A tryptophan stands out in the largely helical site on this target, a MerR family transcriptional regulator from Chromatiaceae. The binder is a nanobody, numbered sequentially along its chain rather than by an antibody scheme. All structures and binding effects here are computed, not measured.

Target: MPESFTNDALVTQPQLKRITGNVSDMTIWRWRRAGLLPEPTNIRGRNYWRARDVHAVLNRLMAQGAMAA

Starting nanobody: QVQLVESGGGSVQAGGSLRLSCAASGYTLSDILVGWFRQAPGKEREGVAALTGKGTIKYYADSVKGRFTVSLDNAKNTVYLQMNSLKPEDTALYYCAAFIEGDDGDYGGGGEWYWGQGTQVTVSA

Computed backbone of the complex, before any changes:
């Protein structure tokens, strides 16, 4: 049942990396610093984002591509 | 090195449909973020649709929602863009692109888009 998740579903950092094309932890840090990815909620030492934050990252990556003409 | 080849473009009357294909070599498309972009003459390039998460996570620009569908065929390592209810405003050169992070990220880029050559879509009134 990987197809659907709500905007409030929690996404771990390993999941986020896979969803964004297997980017590194350094890239996640760069995105946080640049404002492309909001700061995570840390629960027991693990970083989580909401699914809506993941969709926002995808929107921003698409906007970057569009400007790279 | 990834290579992307778009096909399926052509001319169609408004209200018609076309299906674009993006075949890849050098990378498995189910493992990366793949997007469709378009550029009309005199306009900036814009993102149209994308998918990732082995085809389970999809993005659409507001201007195409409900009319365009992106999908993945893992066996053919090919991404499709089904375009329905086409309008003259959809006329553009359509590009497939893949977002790939190199293992040598010392330039601080965090990934780059790699582009195909594009396929022309022309929609007449």
């Amino acid at each position: 049942m990987p197809e659907s998740f709500t905007n409030d579903a929690l996404v771990t950092q390993p999941q986020l990396k896979r969803i964004t094309g297997n980017v590194s932890d350094m890239t996640i840090w760069r995105w946080r610093r640049a404002g492309l990815l909001p700061e995570p909620t840390n629960i027991r030492g693990r970083n989580y984002w909401r699914a809506r934050d993941v969709h926002a990252v995808l929107n921003r990556l698409m906007a970057q591509g569009a400007m790279a003409a | 090195q990834v290579q992307l080849v778009e096909s399926g473009g052509g001319s169609v009357q408004a209200g018609g449909s076309l299906r674009l294909s993006c075949a890849a070599s050098g990378y498995t498309l189910s493992d990366i973020l793949v997007g469709w972009f378009r550029q009309a003459p005199g306009k900036e390039r814009e993102g149209v649709a994308a998918l990732t998460g082995k085809g389970t996570i999809k993005y659409y620009a507001d201007s195409v929602k409900g009319r365009f569908t992106v999908s993945l065929d893992n066996a053919k390592n090919t991404v499709y863009l089904q375009m329905n209810s086409l309008k003259p405003e959809d006329t553009a050169l359509y590009y497939c692109a893949a977002f790939i992070e190199g293992d040598d990220g010392d330039y601080g880029g965090g990934g780059e888009w790699y582009w195909g050559q594009g396929t022309q879509v022309t929609v007449s009134a």

Substitutions are always in the nanobody, and each step is compared with the working design, the best so far.

## Step 1: CDR1 and CDR3

How would you categorise Leu33Lys + Gly105Asp + Gly109Gln? Leu33 rests on target Leu58 and Leu61. Gly105 hydrogen-bonds through its backbone to target Arg30, which Gly109 grazes.

Result: Strongly affinity-reducing, by prediction. No reliable pose emerges. A charge against two leucines is a plausible cause, though the glycine changes may contribute.

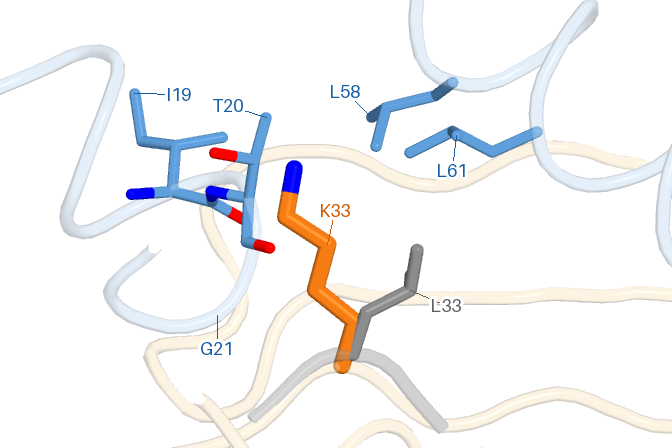
Leu33Lys laid onto the earlier pose near target Leu58 and Leu61, with the old side chain gray, the new orange and target residues blue. Dashes in these pictures mark polar contacts in a single prediction; the text goes by what most predictions agree on, which may be fewer bonds.

## Step 2: CDR3

Gly110 brushes target Thr27 and Arg30. After Gly110Arg, does the nanobody bind more or less avidly?

Result: Apparently neither; predicted binding looks unchanged, and Gly110 stays. The arginine sits near the like-charged target Arg30. Nanobody Gly109 gains a backbone hydrogen bond to target Thr27 while Gly105 loses its own, perhaps an even trade.

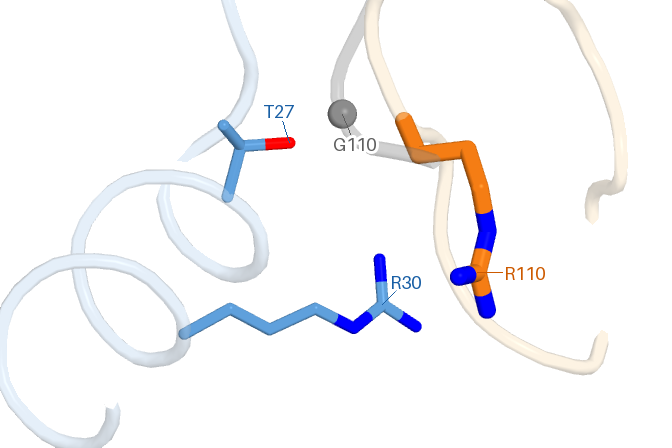
Gly110Arg with target Thr27 and Arg30.

## Step 3: CDR1 and CDR3

Would dropping Leu33Asn + Phe99Leu mean missing a better binder? Leu33 meets the target's leucine pair, and Phe99 lies against target Trp31 and Leu61.

Result: No, drop it; predicted binding declines steeply. The model cannot place this variant with confidence. A polar amide and a lost ring could each weaken the hydrophobic contact.

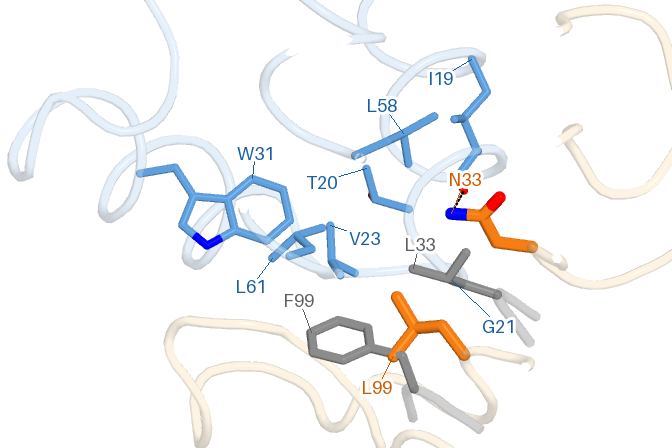
Leu33Asn + Phe99Leu with target Trp31, Leu58 and Leu61.

## Step 4: CDR3

Ile100 has no steady contact with the target. Does Ile100Phe damage the interface?

Result: No, it is predicted to benefit binding, and it joins the working design. Phe100 settles on target Gly21, and nanobody Glu101 gains a backbone-to-backbone hydrogen bond there. Glycine's lack of a side chain probably lets the ring lie close.

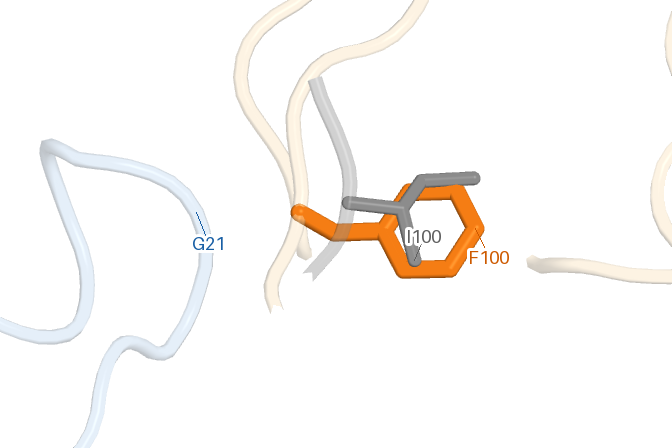
Ile100Phe with target Gly21.

## Step 5: CDR1 and CDR3

Does Asp31Leu + Leu33Phe + Asp103Pro improve affinity? Asp31 makes a backbone hydrogen bond to target Asn22, Leu33 contacts the leucine pair, and Asp103 has no lasting partner.

Result: No, predicted affinity drops sharply. Phe33 also reaches target Met62, but the pose shifts. Despite new CDR1 contacts, nanobody Glu101 and Gly105 lose backbone hydrogen bonds and Ile57 leaves target Phe5. Proline may distort CDR3, though its effect is not isolated.

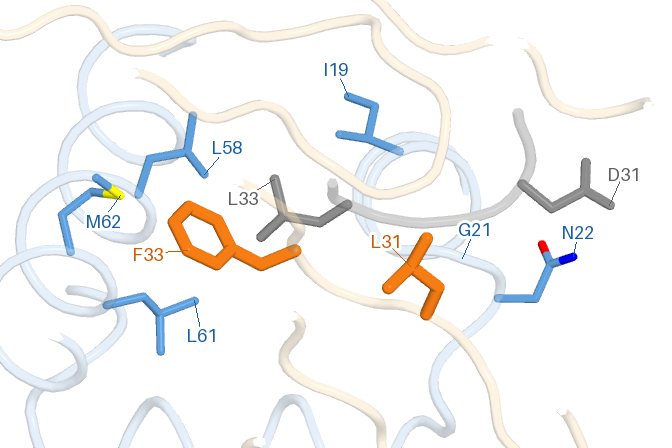
Asp31Leu + Leu33Phe with target Asn22, Leu58, Leu61 and Met62.

## Step 6: CDR3

Glu101 touches target Val23 and hydrogen-bonds to target Gly21, Ser24 and Thr27. Is Glu101Leu affinity-enhancing, affinity-reducing or neutral?

Result: Severely affinity-reducing in the model, with no dependable pose. Leucine cannot accept the hydrogen bonds that a carboxylate takes from serine and threonine, which likely removes an anchor.

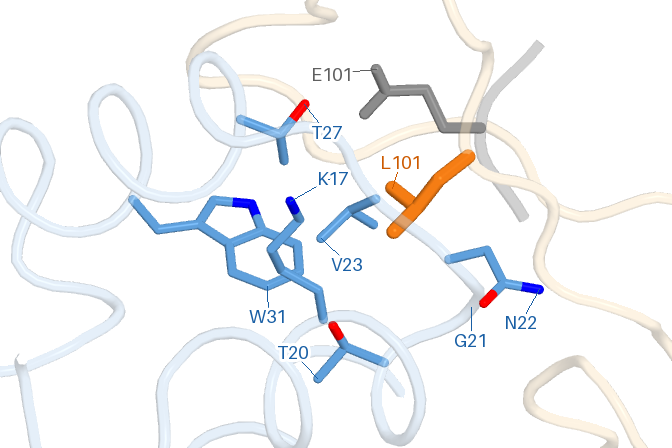
Glu101Leu laid onto the earlier pose near target Gly21, Val23 and Thr27.

## Step 7: CDR1

Ile32 skims target Gly21 and Asn22, while Leu33 sits on the leucine pair. After Ile32Ala + Leu33Phe, is binding more or less avid?

Result: More avid, the prediction suggests, and both are carried forward. Phe33 spans target Leu58, Leu61 and Met62, though nanobody Thr52 loses Leu58. The ring may cover this greasy patch better, but it accompanied a loss in step 5, so Ala32 may matter too.

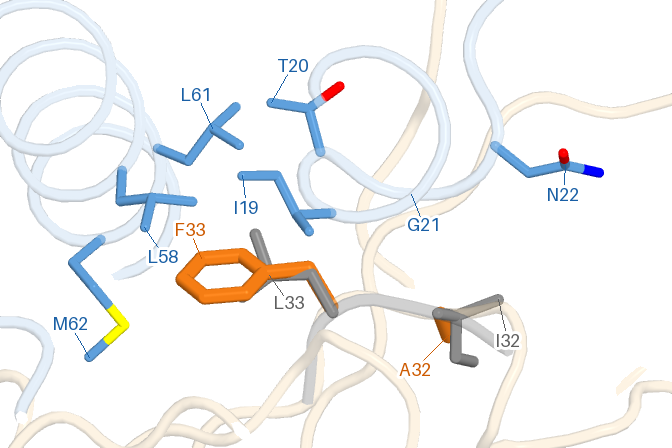
Ile32Ala + Leu33Phe with target Gly21, Leu58, Leu61 and Met62.

## Step 8: CDR1 and CDR3

Would skipping Phe33Ser + Asp106Thr mean missing a better binder? Phe33 covers that patch, and Asp106 touches target Met26 and hydrogen-bonds to target Ser24 and Arg30.

Result: No, skip it; computed binding declines heavily. No convincing pose remains. Serine probably leaves the patch uncovered, and losing the aspartate may add to the cost.

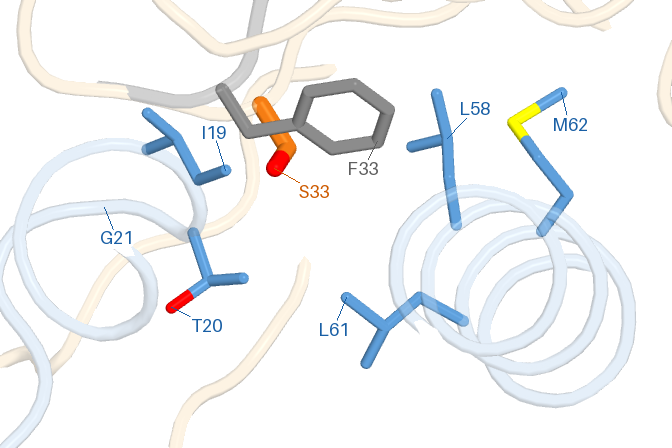
Phe33Ser with target Leu58, Leu61 and Met62.

## Step 9: CDR1 and CDR2

Asp31 now only grazes target Arg18, Gly21 and Asn22. Thr52 rests on target Ile19 and hydrogen-bonds to its backbone. Does Asp31Leu + Thr52Ala harm the interface?

Result: No, binding is expected to benefit, and the working design takes both. Leu31 grazes the same residues, while Ala52 gives up the hydrogen bond and only brushes target Ile19 and Leu58. These contacts do not explain the gain.

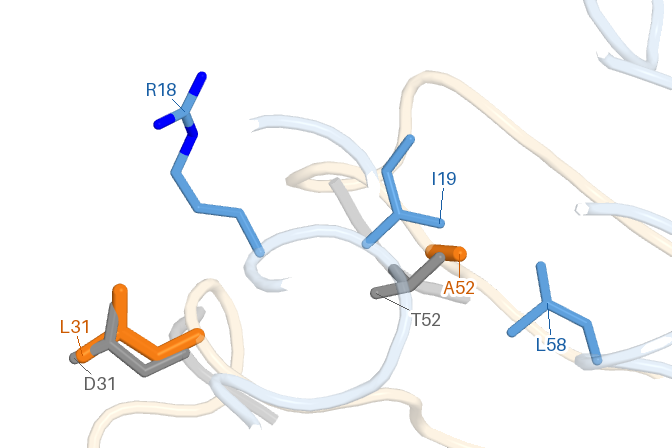
Asp31Leu + Thr52Ala with target Arg18, Ile19 and Leu58.

## Step 10: CDR1

Could you tell me whether Tyr27Arg + Leu31Gly improves affinity? Both old residues lightly touch target Gly21 and Asn22, and Leu31 also skims target Arg18.

Result: No, modelled affinity drops a long way, and the pose becomes uncertain. Such faint contacts hardly account for this; the pair may instead support the shape of CDR1.

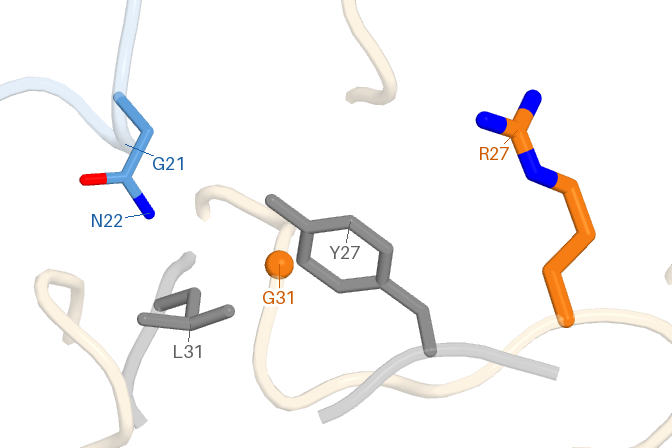
Tyr27Arg + Leu31Gly with target Gly21 and Asn22.

## Step 11: CDR2 and CDR3

How would you categorise Thr56Val + Gly111Ala + Glu112Arg? Thr56 brushes the target's N-terminus, and the other two make no steady contact.

Result: Affinity-enhancing, by prediction, so all three are kept. Only Ala111 touches the target, faintly, at Val23 and Thr27, and nanobody Ile57 and Tyr59 lose some packing. The contacts offer no clear explanation.

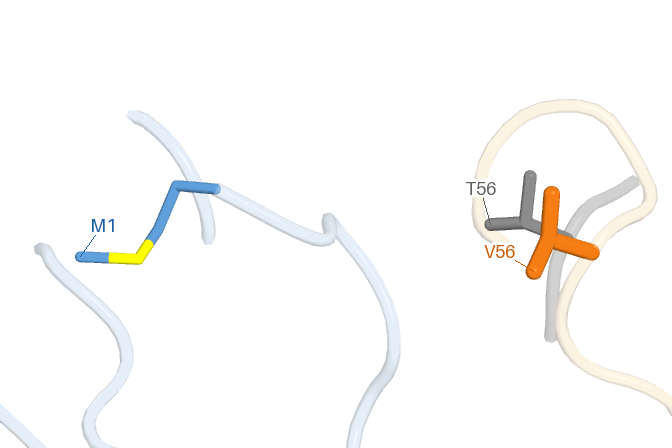
Thr56Val with target Met1.

## Step 12: CDR3

Phe99 lies on target Trp31 and Leu61, and Glu101 bonds to target Gly21, Ser24 and Thr27. After Phe99Gln + Glu101Val, does the nanobody bind more or less avidly?

Result: Far less avidly, the model suggests, and it finds no trustworthy pose. The likely reason is mismatch at both spots: a polar group against hydrophobic residues, and a hydrophobic one against hydroxyls.

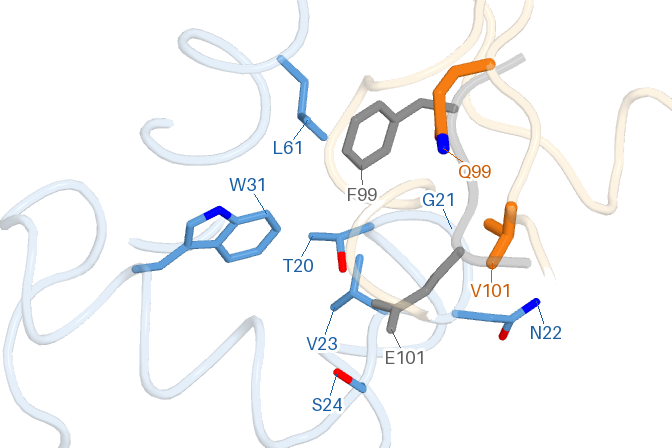
Phe99Gln + Glu101Val with target Ser24, Trp31 and Leu61.

## Step 13: CDR3

Would leaving out Glu101Met + Ala111His + Trp113Ile mean missing a better binder? Glu101 holds its hydrogen bonds and Ala111 grazes target Val23 and Thr27. Trp113 covers target Leu61, Met62 and Gly65, hydrogen-bonding to the Leu61 backbone.

Result: No, leave it out; predicted binding falls greatly. No pose is reliable. Losing the carboxylate could suffice, as in step 6, so the other substitutions cannot be judged.

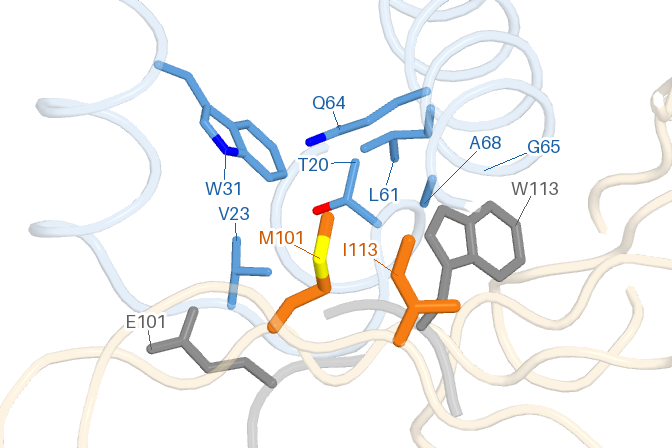
Glu101Met + Trp113Ile with target Val23, Trp31, Leu61 and Gly65.

## Step 14: CDR1 and CDR3

Tyr27 skims target Gly21 and Asn22, and Phe99 meets target Trp31 and Leu61. Does Tyr27Val + Phe99Tyr damage the interface?

Result: Yes, binding is predicted to suffer. Tyr99 keeps both partners, while Val27 has none. The added hydroxyl may suit these nonpolar surroundings poorly, or CDR1 may miss its tyrosine.

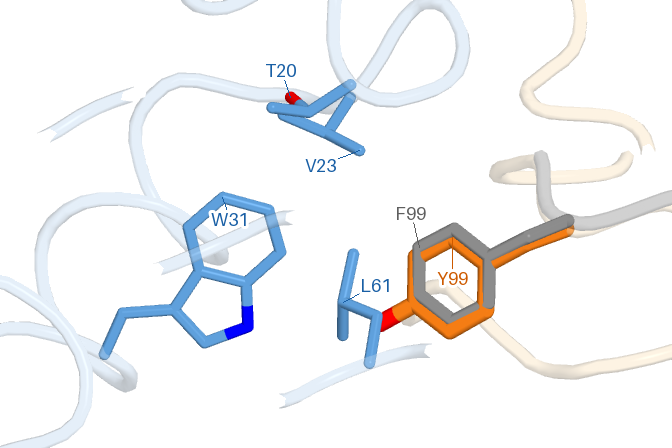
Phe99Tyr with target Trp31 and Leu61.

## Step 15: CDR2 and CDR3

Does Tyr59Arg + Phe100Tyr improve affinity? Tyr59 hydrogen-bonds to target His55 and leans on target Leu58, while Phe100 covers target Gly21.

Result: No, predicted affinity is steady, and neither is adopted. Arg59 keeps the old partners and adds a hydrogen bond to target Asn59, and Tyr100 stays on Gly21. Each seems to do much the same job as its predecessor.

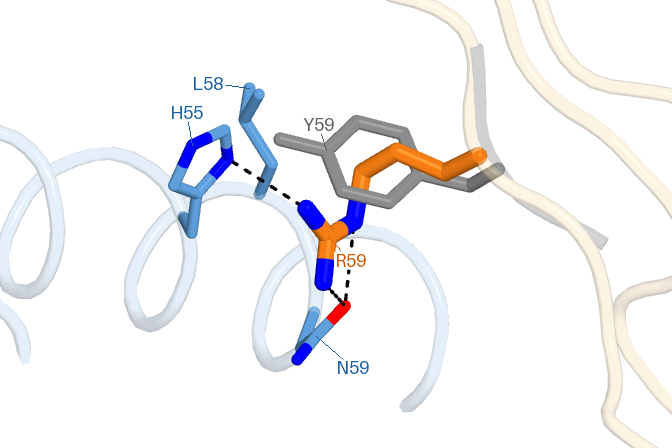
Tyr59Arg with target His55, Leu58 and Asn59.

## Step 16: CDR2 and CDR3

Gly53 brushes target Ile19, and Ala111 grazes target Val23 and Thr27. Is Gly53Ala + Ala111Tyr affinity-enhancing, affinity-reducing or neutral?

Result: Strongly affinity-reducing, as computed. Tyr111 presses on target Thr27 and Trp31 and hydrogen-bonds to the latter, yet nanobody Trp113 loses target Met62. The ring may crowd CDR3, or the CDR2 backbone may need glycine at 53.

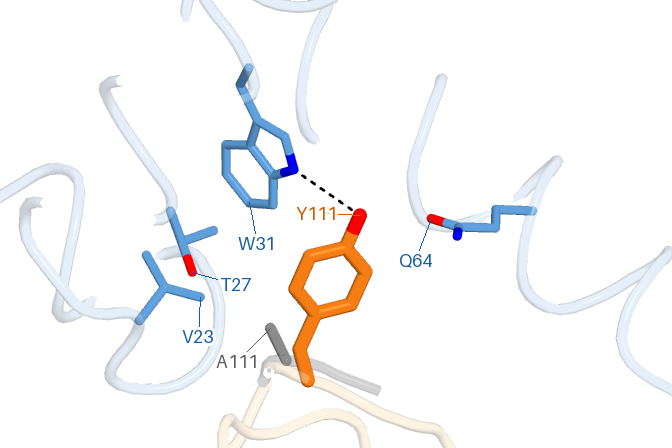
Ala111Tyr with target Val23, Thr27 and Trp31.

## What does this target want?

The best design comes from step 11 and combines Asp31Leu + Ile32Ala + Leu33Phe + Thr52Ala + Thr56Val + Ile100Phe + Gly111Ala + Glu112Arg. It is predicted to bind far better than the start, with a confidently modelled interface.

Final nanobody: QVQLVESGGGSVQAGGSLRLSCAASGYTLSLAFVGWFRQAPGKEREGVAALAGKGVIKYYADSVKGRFTVSLDNAKNTVYLQMNSLKPEDTALYYCAAFFEGDDGDYGGGARWYWGQGTQVTVSA

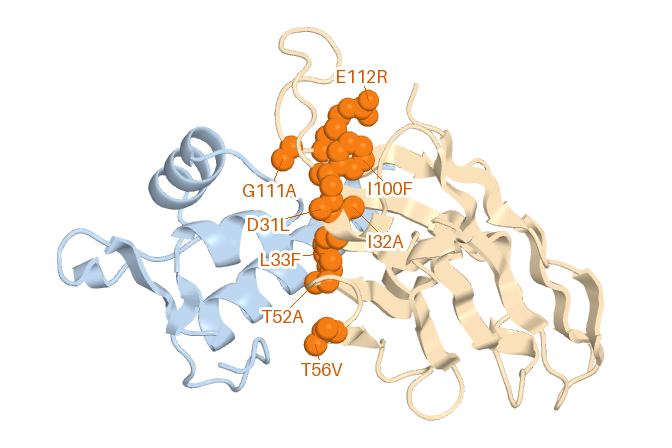
The final complex, with the target pale blue, the nanobody pale orange and side chains that differ from the start as orange spheres.

The predictions favor hydrophobic, largely aromatic cover for target Trp31, Leu58, Leu61 and Met62, supplied by nanobody Phe33, Phe99 and Trp113. Framework residues Phe37, Arg45 and Trp115 extend the contact along the same stretch, out to target Ala69, though they are never varied.

On the other side, the predictions favor glutamate at nanobody position 101, bonded to target Ser24 and Thr27, and an aromatic ring at 100 over target Gly21. Position 59 appears to accept tyrosine or arginine facing target His55.

Nonpolar replacements for Glu101 are best avoided. On the weaker evidence of combined substitutions, the predictions also disfavor polar residues at 33, replacing Phe99 or Tyr27, proline at 103 and bulk at 111.